# Fitting a helical minibinder to RuvA

This site on RuvA, a subunit of the Holliday junction branch migration complex from a Tissierellia bacterium, mixes oil and charge. Leucine, isoleucine and valine lie beside lysine, arginine and a run of glutamates, so a binder has to cover nonpolar side chains while leaving the charged ones either water or a partner.

The target sequence: MIAFIRGKIVEIGQDHVVIDKAGIGLQVYLNQRDLAGFDEEEATIFTELIVREEELSLYGFLEPMDREIFQRLQRVSGIGVKTALGILSIYSGQEIINFIIEENQVLLTKAPGIGKKTASRMILELKDSFIKDYGLMDLVKDEGSEARQELHEALLSLGYGGGEIARASKELDLELPLEQLLRLALSRLVK

The starting 63-residue minibinder: NKKKKKKEMKFFLKEVREMIEQYKKNGLTEDSLAFIEEFGEIAEKLFGKEGYEEFLKILEEVL

Folding the sequences together gives this model.
């Protein structure tokens, strides 16, 4: 998939930017929180390609965690692209993770289009996987390898989330130099 | 579900063809060709071998 697009910003609209990719302007929809402070001439935008019967659209995020949570939210019954983008217009991906794990229905229902029933469904359908993917990364003492910890900390310092890191680090040869591990993991994260 | 997936593939490939035609009109570069090739991988991931084979047909017809 197109994990990110980097290039010159040639247009800033009300719900999107247009980014120059090798001579073609690509329209990328952004949430209002990311648009509110957007004034960059060049950017790297983490993208999700949405494919429907009559839609081929790029949705973008300035933080890779936000893209990941955008994907996860859409798997909840009753949450589509517009609703998921609306939630991320109010809350960061990390805040959403925290609210799901803490079962904070009050804060979840403050997002547009999220009532009590949908907030309960979000918690029911996402909490266990969010705890597994994100809740243990702060507590994990990896019995396997010092290299795994170094890779994990390096990717955290670059702004990636624990679930992304775990998936990107899966089955890597930990005897490789850290620089090579980083290149392999980053290729999985940004591809 | 198969019928919906087939409709999604047809729309995807139509949009990809239009993008490739636009790049050709602008003058192909190494960067534009690399970006076009990414859509072959996307077609295969989303729609399997059939998607990739249809993508290759578009390349032959347009380029």
């Amino acid at each position: 998939m197109i994990a990110f697009i980097r290039g010159k910003i040639v247009e800033i609209g009300q719900d999107h930017v247009v980014i120059d990719k090798a001579g073609i302007g690509l329209q990328v929809y952004l949430n209002q929180r990311d648009l509110a402070g957007f004034d960059e001439e060049e950017a790297t935008i983490f993208t999700e390609l949405i494919v429907r019967e009559e839609e081929l659209s790029l949705y973008g995020f300035l933080e890779p965690m936000d893209r990941e949570i955008f994907q996860r939210l859409q798997r909840v019954s009753g949450i589509g692209v517009k609703t998921a983008l609306g939630i991320l217009s109010i809350y960061s991906g990390q805040e959403i993770i925290n609210f799901i794990i803490e079962e904070n229905q009050v804060l979840l229902t403050k997002a547009p289009g999220i009532g009590k029933k949908t907030a309960s469904r979000m918690i029911l359908e996402l909490k266990d996987s969010f705890i597994k993917d994100y809740g243990l990364m702060d507590l994990v003492k990896d019995e396997g390898s010092e290299a795994r910890q170094e890779l994990h900390e390096a990717l955290l310092s670059l702004g990636y989330g624990g679930g992304e890191i775990a998936r990107a680090s899966k089955e890597l040869d930990l005897e490789l130099p850290l620089e090579q591990l980083l290149r392999l993991a980053l290729s999985r994260l940004v591809k | 579900n198969k019928k919906k997936k087939k409709k999604e593939m047809k729309f995807f490939l139509k949009e990809v063809r239009e993008m490739i035609e636009q790049y050709k009109k602008n003058g192909l570069t190494e960067d534009s060709l690399a970006f076009i090739e990414e859509f072959g991988e996307i077609a295969e991931k989303l729609f399997g071998k059939e998607g990739y084979e249809e993508f290759l047909k578009i390349l032959e017809e347009v380029l």

The binder meets RuvA through its first two helices. Each trial mutates the current lead, the best design so far. All structures and shifts in binding come from computation, not from experiment.

Trial 1. F11W and F47N change two binder phenylalanines. Phe11, in helix 1, lies along target Glu53 through Leu56, while Phe47, in helix 2, only grazes target Val51. The pair is predicted to destabilize the complex severely and is dropped. No reliable bound arrangement emerges. Tryptophan may be too bulky, or polar asparagine may disturb the binder's own packing.

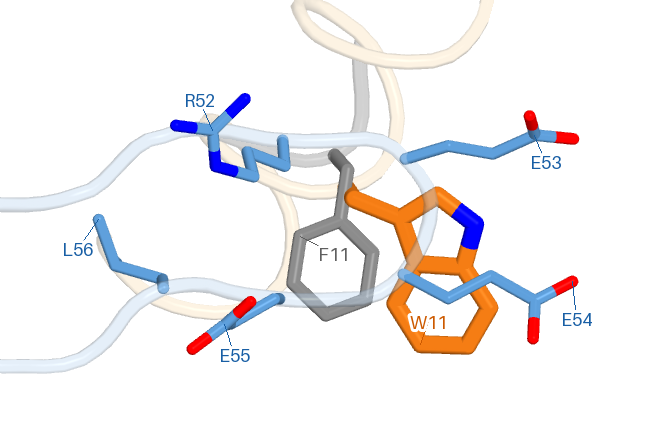
F11W beside target Arg52 through Leu56, with the old side chain in gray, the new one in orange and target residues in blue. Dashes in these pictures mark polar contacts in a single prediction; the discussion ignores those that don't recur across predictions.

Trial 2. E8A and I42A shorten binder Glu8, which rests against target Arg52 and Glu53, and binder Ile42, which meets target Met1, Ile2 and Leu49. Predicted affinity rises, and this becomes the current lead. Ala8 keeps its contact with Arg52, Ala42 keeps Met1, and binder Lys7 gains a salt bridge to target Glu54. Removing an acid near the target's glutamates may ease repulsion, and a smaller residue at 42 may help helix 2 settle.

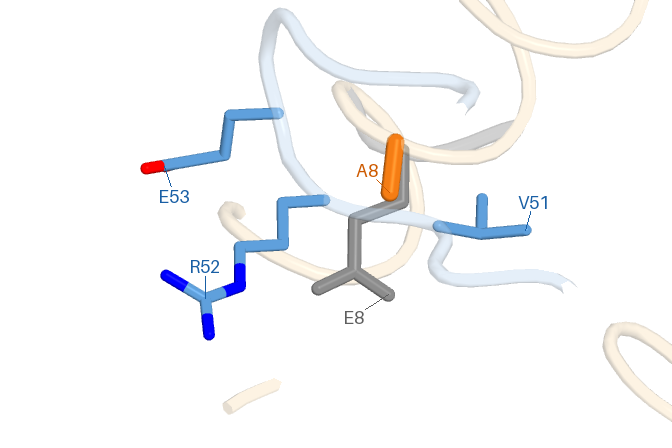
E8A with target Val51, Arg52 and Glu53.

Trial 3. F12M, D31I and F35M come together. Binder Phe12 touches target Val51 and Leu56, Asp31 brushes target Ala22, and Phe35 covers target Ile2, Ile5, Lys21 and Leu26. The variant comes out far behind in the prediction, and its position on RuvA is uncertain. Flexible methionines may be poor substitutes for broad, rigid rings, though the lost aspartate could also matter.

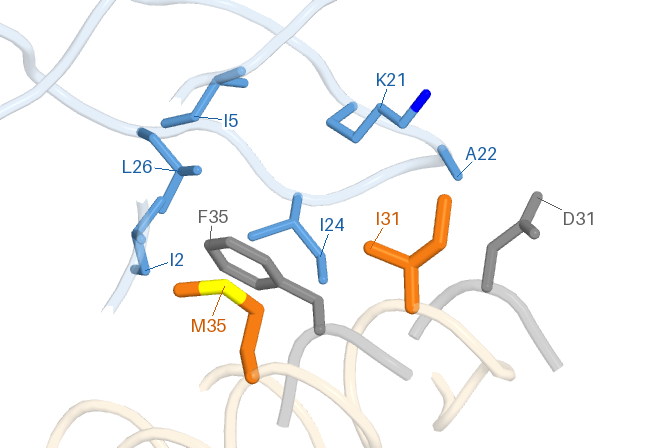
F35M and D31I among target Ile2, Ile5, Lys21, Ala22, Ile24 and Leu26.

Trial 4. A8R and S32L enlarge binder Ala8, which contacts target Arg52, and Ser32, which just reaches target Ala22. Predicted affinity falls steeply. The new contacts cannot be placed with confidence, but an arginine next to Arg52 could be repelled, and leucine could crowd the Ala22 loop.

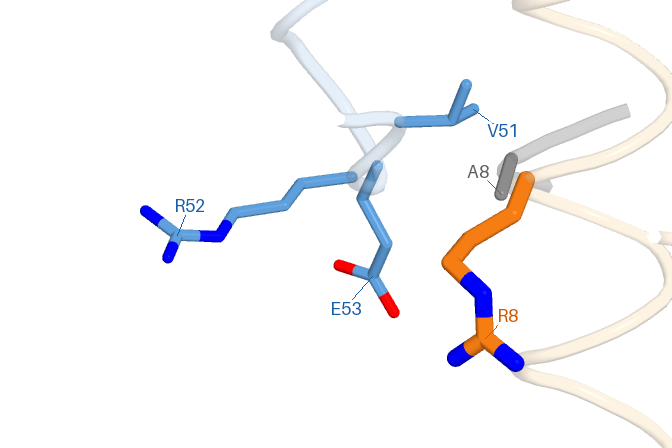
A8R near target Val51, Arg52 and Glu53.

Trial 5. K7R and F12L both alter helix 1. Binder Lys7 lies against target Glu53 and pairs with target Glu54, while Phe12 sits on target Val51 and Leu56. The mutations are predicted to destabilize the complex greatly, leaving no well-defined binding mode. Since arginine preserves the charge, the lost ring is the likelier cause, although it is not tested alone.

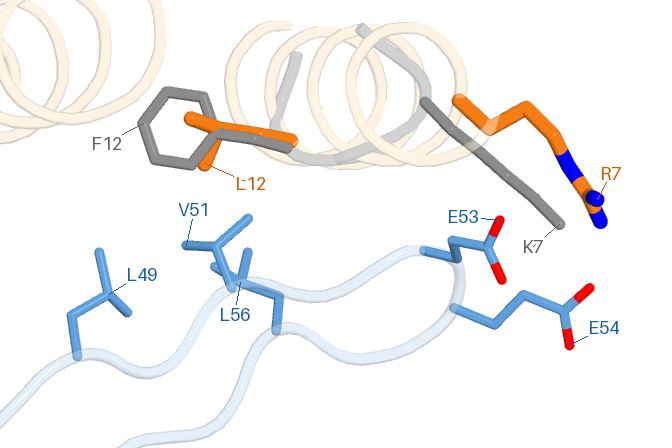
F12L and K7R with target Leu49, Val51, Glu53, Glu54 and Leu56.

Trial 6. A8E, D31E and E38Q rearrange the binder's acids. Ala8 contacts target Arg52, Asp31 skims target Ala22, and Glu38 leans on target Ile2. Predicted affinity is essentially unchanged, so the current lead stays. Binder Glu31 forms a salt bridge with target Lys21 and settles against Ala22, while Gln38 only grazes target Met1 and Ile2. Glu8 again meets target Glu53, and binder Lys7 loses its salt bridge. Gains and losses may simply cancel.

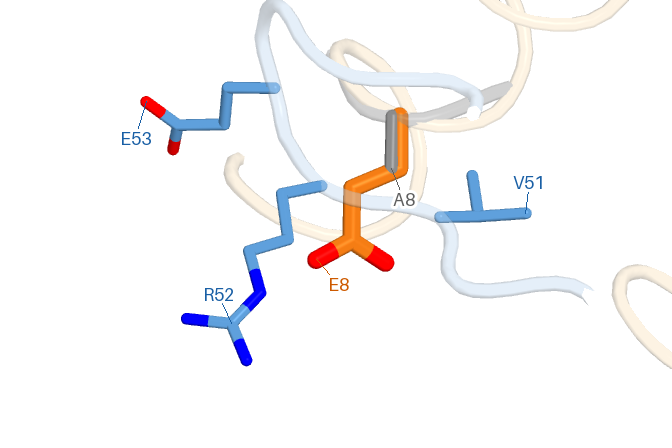
A8E alongside target Val51, Arg52 and Glu53.

Trial 7. A8P and F47H replace binder Ala8, next to target Arg52, and Phe47, at the fringe of target Val51. This design lands well behind in the prediction, a large drop with no trustworthy placement on the target. Proline lacks the backbone hydrogen that a helix uses for bonding and may distort helix 1, while histidine may weaken nonpolar packing around position 47.

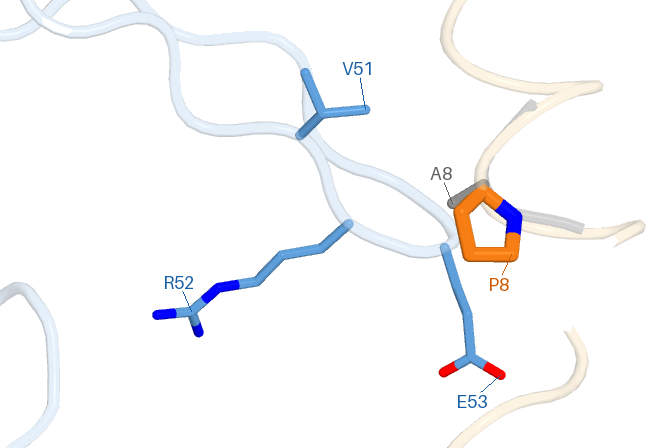
A8P, laid onto the earlier design's pose, with target Val51, Arg52 and Glu53.

Trial 8. A42Y and K45W put aromatic rings in place of binder Ala42 and Lys45, both of which touch target Met1. Predicted affinity falls sharply. Yet Tyr42 reaches target Met1, Ile2 and Leu49 and hydrogen-bonds to the Ile2 backbone, Trp45 stays on Met1, and binder Glu38 and Glu41 gain hydrogen bonds to the Met1 backbone. These added contacts do not explain the loss, and they show that a busier interface need not be a more favorable one.

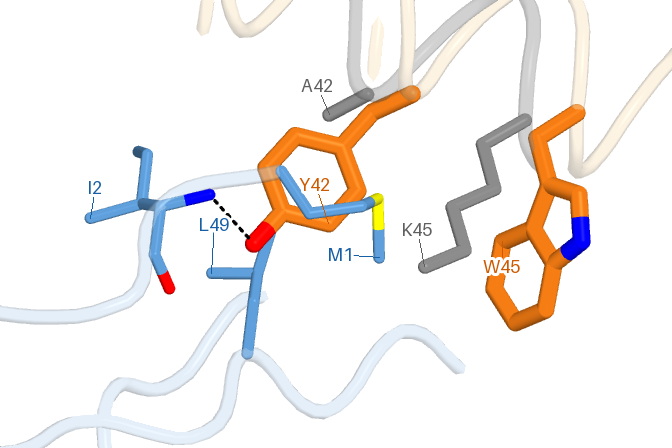
A42Y and K45W beside target Met1, Ile2 and Leu49.

Trial 9. Y23F removes a hydroxyl, and A42I restores the starting isoleucine. Binder Tyr23 hydrogen-bonds to the backbone of target Lys21 and rests on target Ala22 and Ile24, while Ala42 touches target Met1. The combination is predicted to destabilize the complex strongly. Phe23 keeps the packing but loses the hydrogen bond, and Ile42 regains target Ile2 and Leu49. The missing bond, the extra bulk at 42, or both could be responsible.

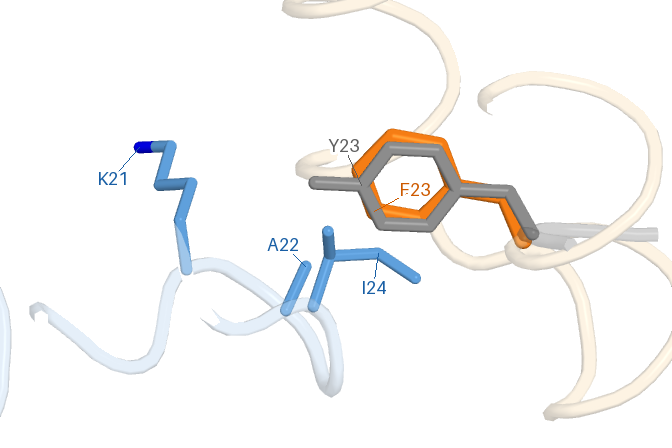
Y23F with target Lys21, Ala22 and Ile24.

Trial 10. K4Y, F39I and F47M change binder Lys4, which contacts target Glu53, Phe39, which contacts target Ile2, and Phe47, which lightly brushes target Val51. The variant comes out far behind in the prediction and has no dependable docked structure. Losing two rings from helix 2 may undermine both the interface and the fold, but the three effects cannot be separated.

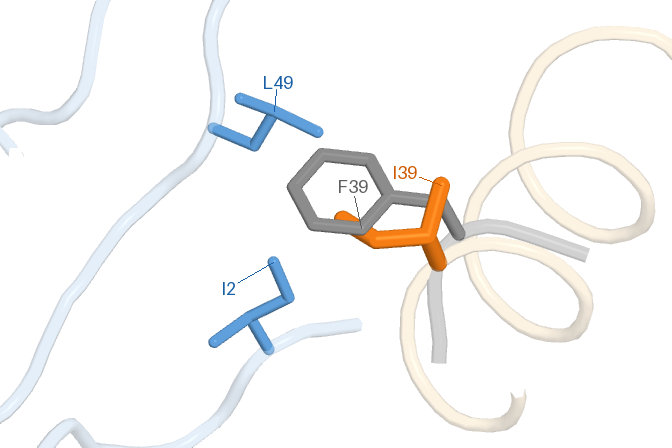
F39I next to target Ile2 and Leu49.

Trial 11. D31E lengthens binder Asp31, at the edge of target Ala22, and F35D replaces the ring that spans target Ile2, Ile5, Lys21 and Leu26. Predicted affinity falls a long way, and the bound geometry is unresolved. D31E is tolerated in trial 6, so suspicion rests on Asp35, whose charge would be costly to bury against a largely nonpolar patch.

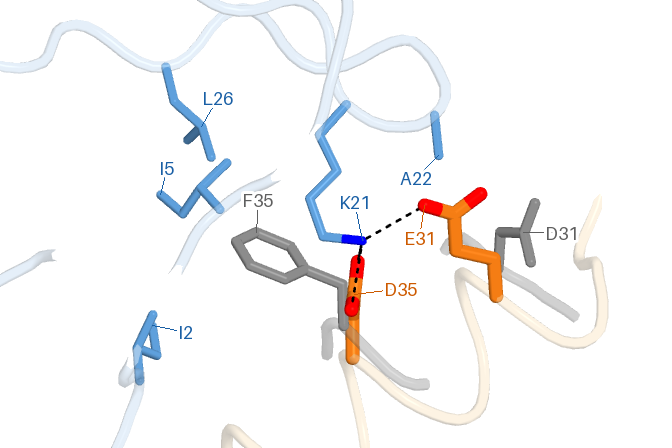
F35D and D31E with target Ile2, Ile5, Lys21, Ala22 and Leu26.

Trial 12. Y23M alone replaces the binder tyrosine that bonds to the target's Lys21 backbone and touches its Ala22 and Ile24. The design comes out behind in the prediction. Met23 retains only Ile24, and binder Ala42 loses contact with target Met1. This single mutation suggests that the ring and hydroxyl together suit the target loop better than a flexible chain does.

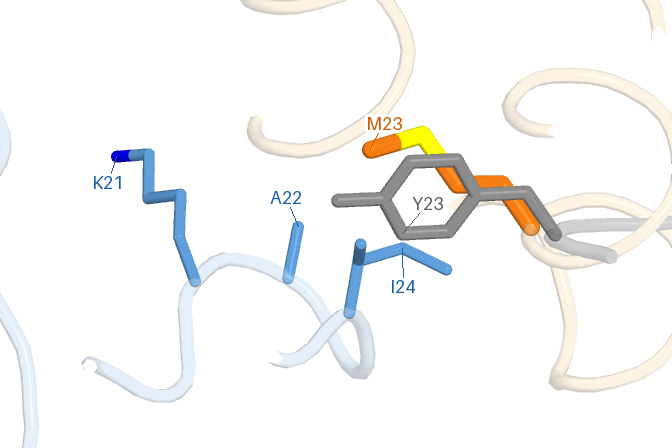
Y23M near target Lys21, Ala22 and Ile24.

Trial 13. F12L, E15L and K45L introduce three leucines. Binder Phe12 covers target Val51 and Leu56, Glu15 also meets Leu56, and Lys45 lies on target Met1. The set is predicted to destabilize the complex heavily, with no convincing fit to inspect. F12L is shared with trial 5, which strengthens the suspicion that leucine cannot replace this ring.

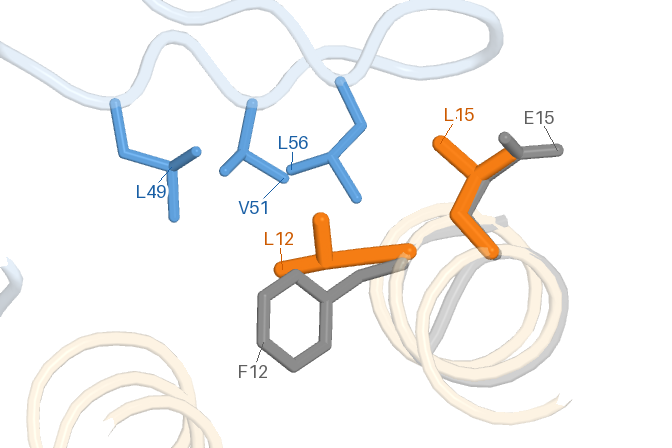
F12L and E15L, laid onto the earlier design's pose, with target Leu49, Val51 and Leu56.

Trial 14. E15H and Q22G alter binder Glu15, against target Leu56, and Gln22, against target Ile24. Predicted affinity falls, and the current lead is kept. His15 still contacts Leu56, but Gly22 scarcely reaches Ile24. Glycine is the more plausible cause, since it removes a packing side chain and tends to loosen helices.

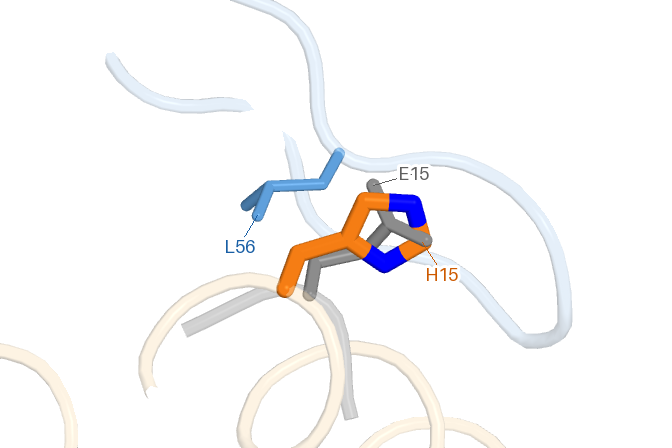
E15H beside target Leu56.

Trial 15. E15K, D31E and E54K span all three binder helices. Glu15 touches target Leu56, Asp31 grazes target Ala22, and the binder's own Glu54 has no consistent target contact. The variant comes out ahead in the prediction and becomes the current lead. Lys15 holds on to Leu56, Lys54 still has no steady target partner, and Glu31 again bridges to target Lys21 while resting on Ala22. Glutamate's extra reach probably helps, and the two charge reversals may suit the target's acidic stretch, but none is isolated.

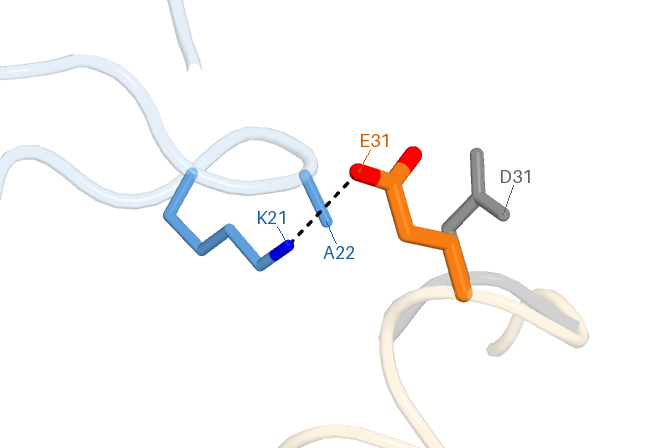
D31E with target Lys21 and Ala22.

Trial 16. F39W enlarges binder Phe39, whose only target contact is Ile2. The mutation is predicted to stabilize the complex and is carried forward. Trp39 keeps Ile2 and extends to target Leu49 and Leu56, although binder Glu38 loses its contact with Ile2. The larger ring probably fills nonpolar space that phenylalanine leaves open.

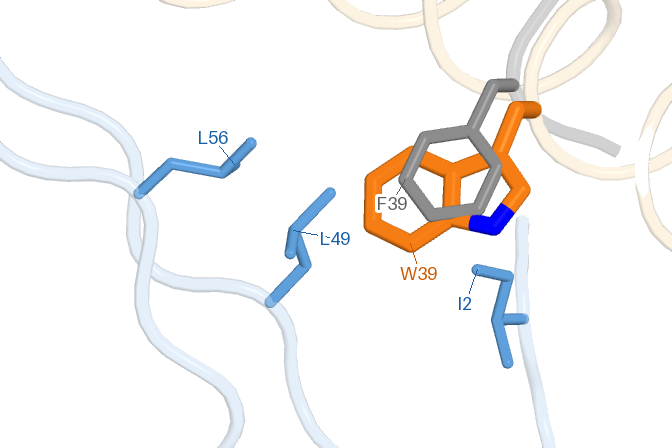
F39W among target Ile2, Leu49 and Leu56.

The best design overall comes from trial 16. It carries E8A, E15K, D31E, F39W, I42A and E54K, and its predicted affinity is far above that of the start, with a confidently modelled interface.

Its sequence: NKKKKKKAMKFFLKKVREMIEQYKKNGLTEESLAFIEEWGEAAEKLFGKEGYEKFLKILEEVL

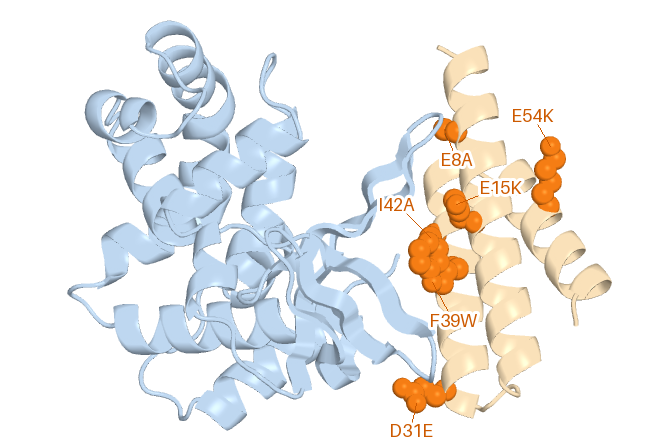
The whole final complex, with the target in pale blue, the binder in pale orange and side chains that differ from the start as orange spheres.

For this target, the predictions favor aromatic rings laid over its aliphatic side chains. Binder Phe11 and Phe12 cover the target's Val51 to Leu56 region, Phe35 covers target Ile2, Ile5 and Leu26, and Trp39 links target Ile2 with Leu49 and Leu56. Nearby, binder Tyr23 and Asn26 hydrogen-bond to the target backbone at Lys21 and Gly23, and binder Gln22 rests on target Ile24. Tryptophan at 39 and tyrosine at 23 have the clearest support, because each is tested by a single mutation.

Around that core, with less certainty, the predictions favor a binder glutamate at 31 to reach target Lys21, alanine at 8 and 42, and lysine at 15 and 54. They disfavor designs that trade interface rings for aliphatic or charged side chains, add bulk at 42, replace Phe47, or put proline or glycine into helix 1.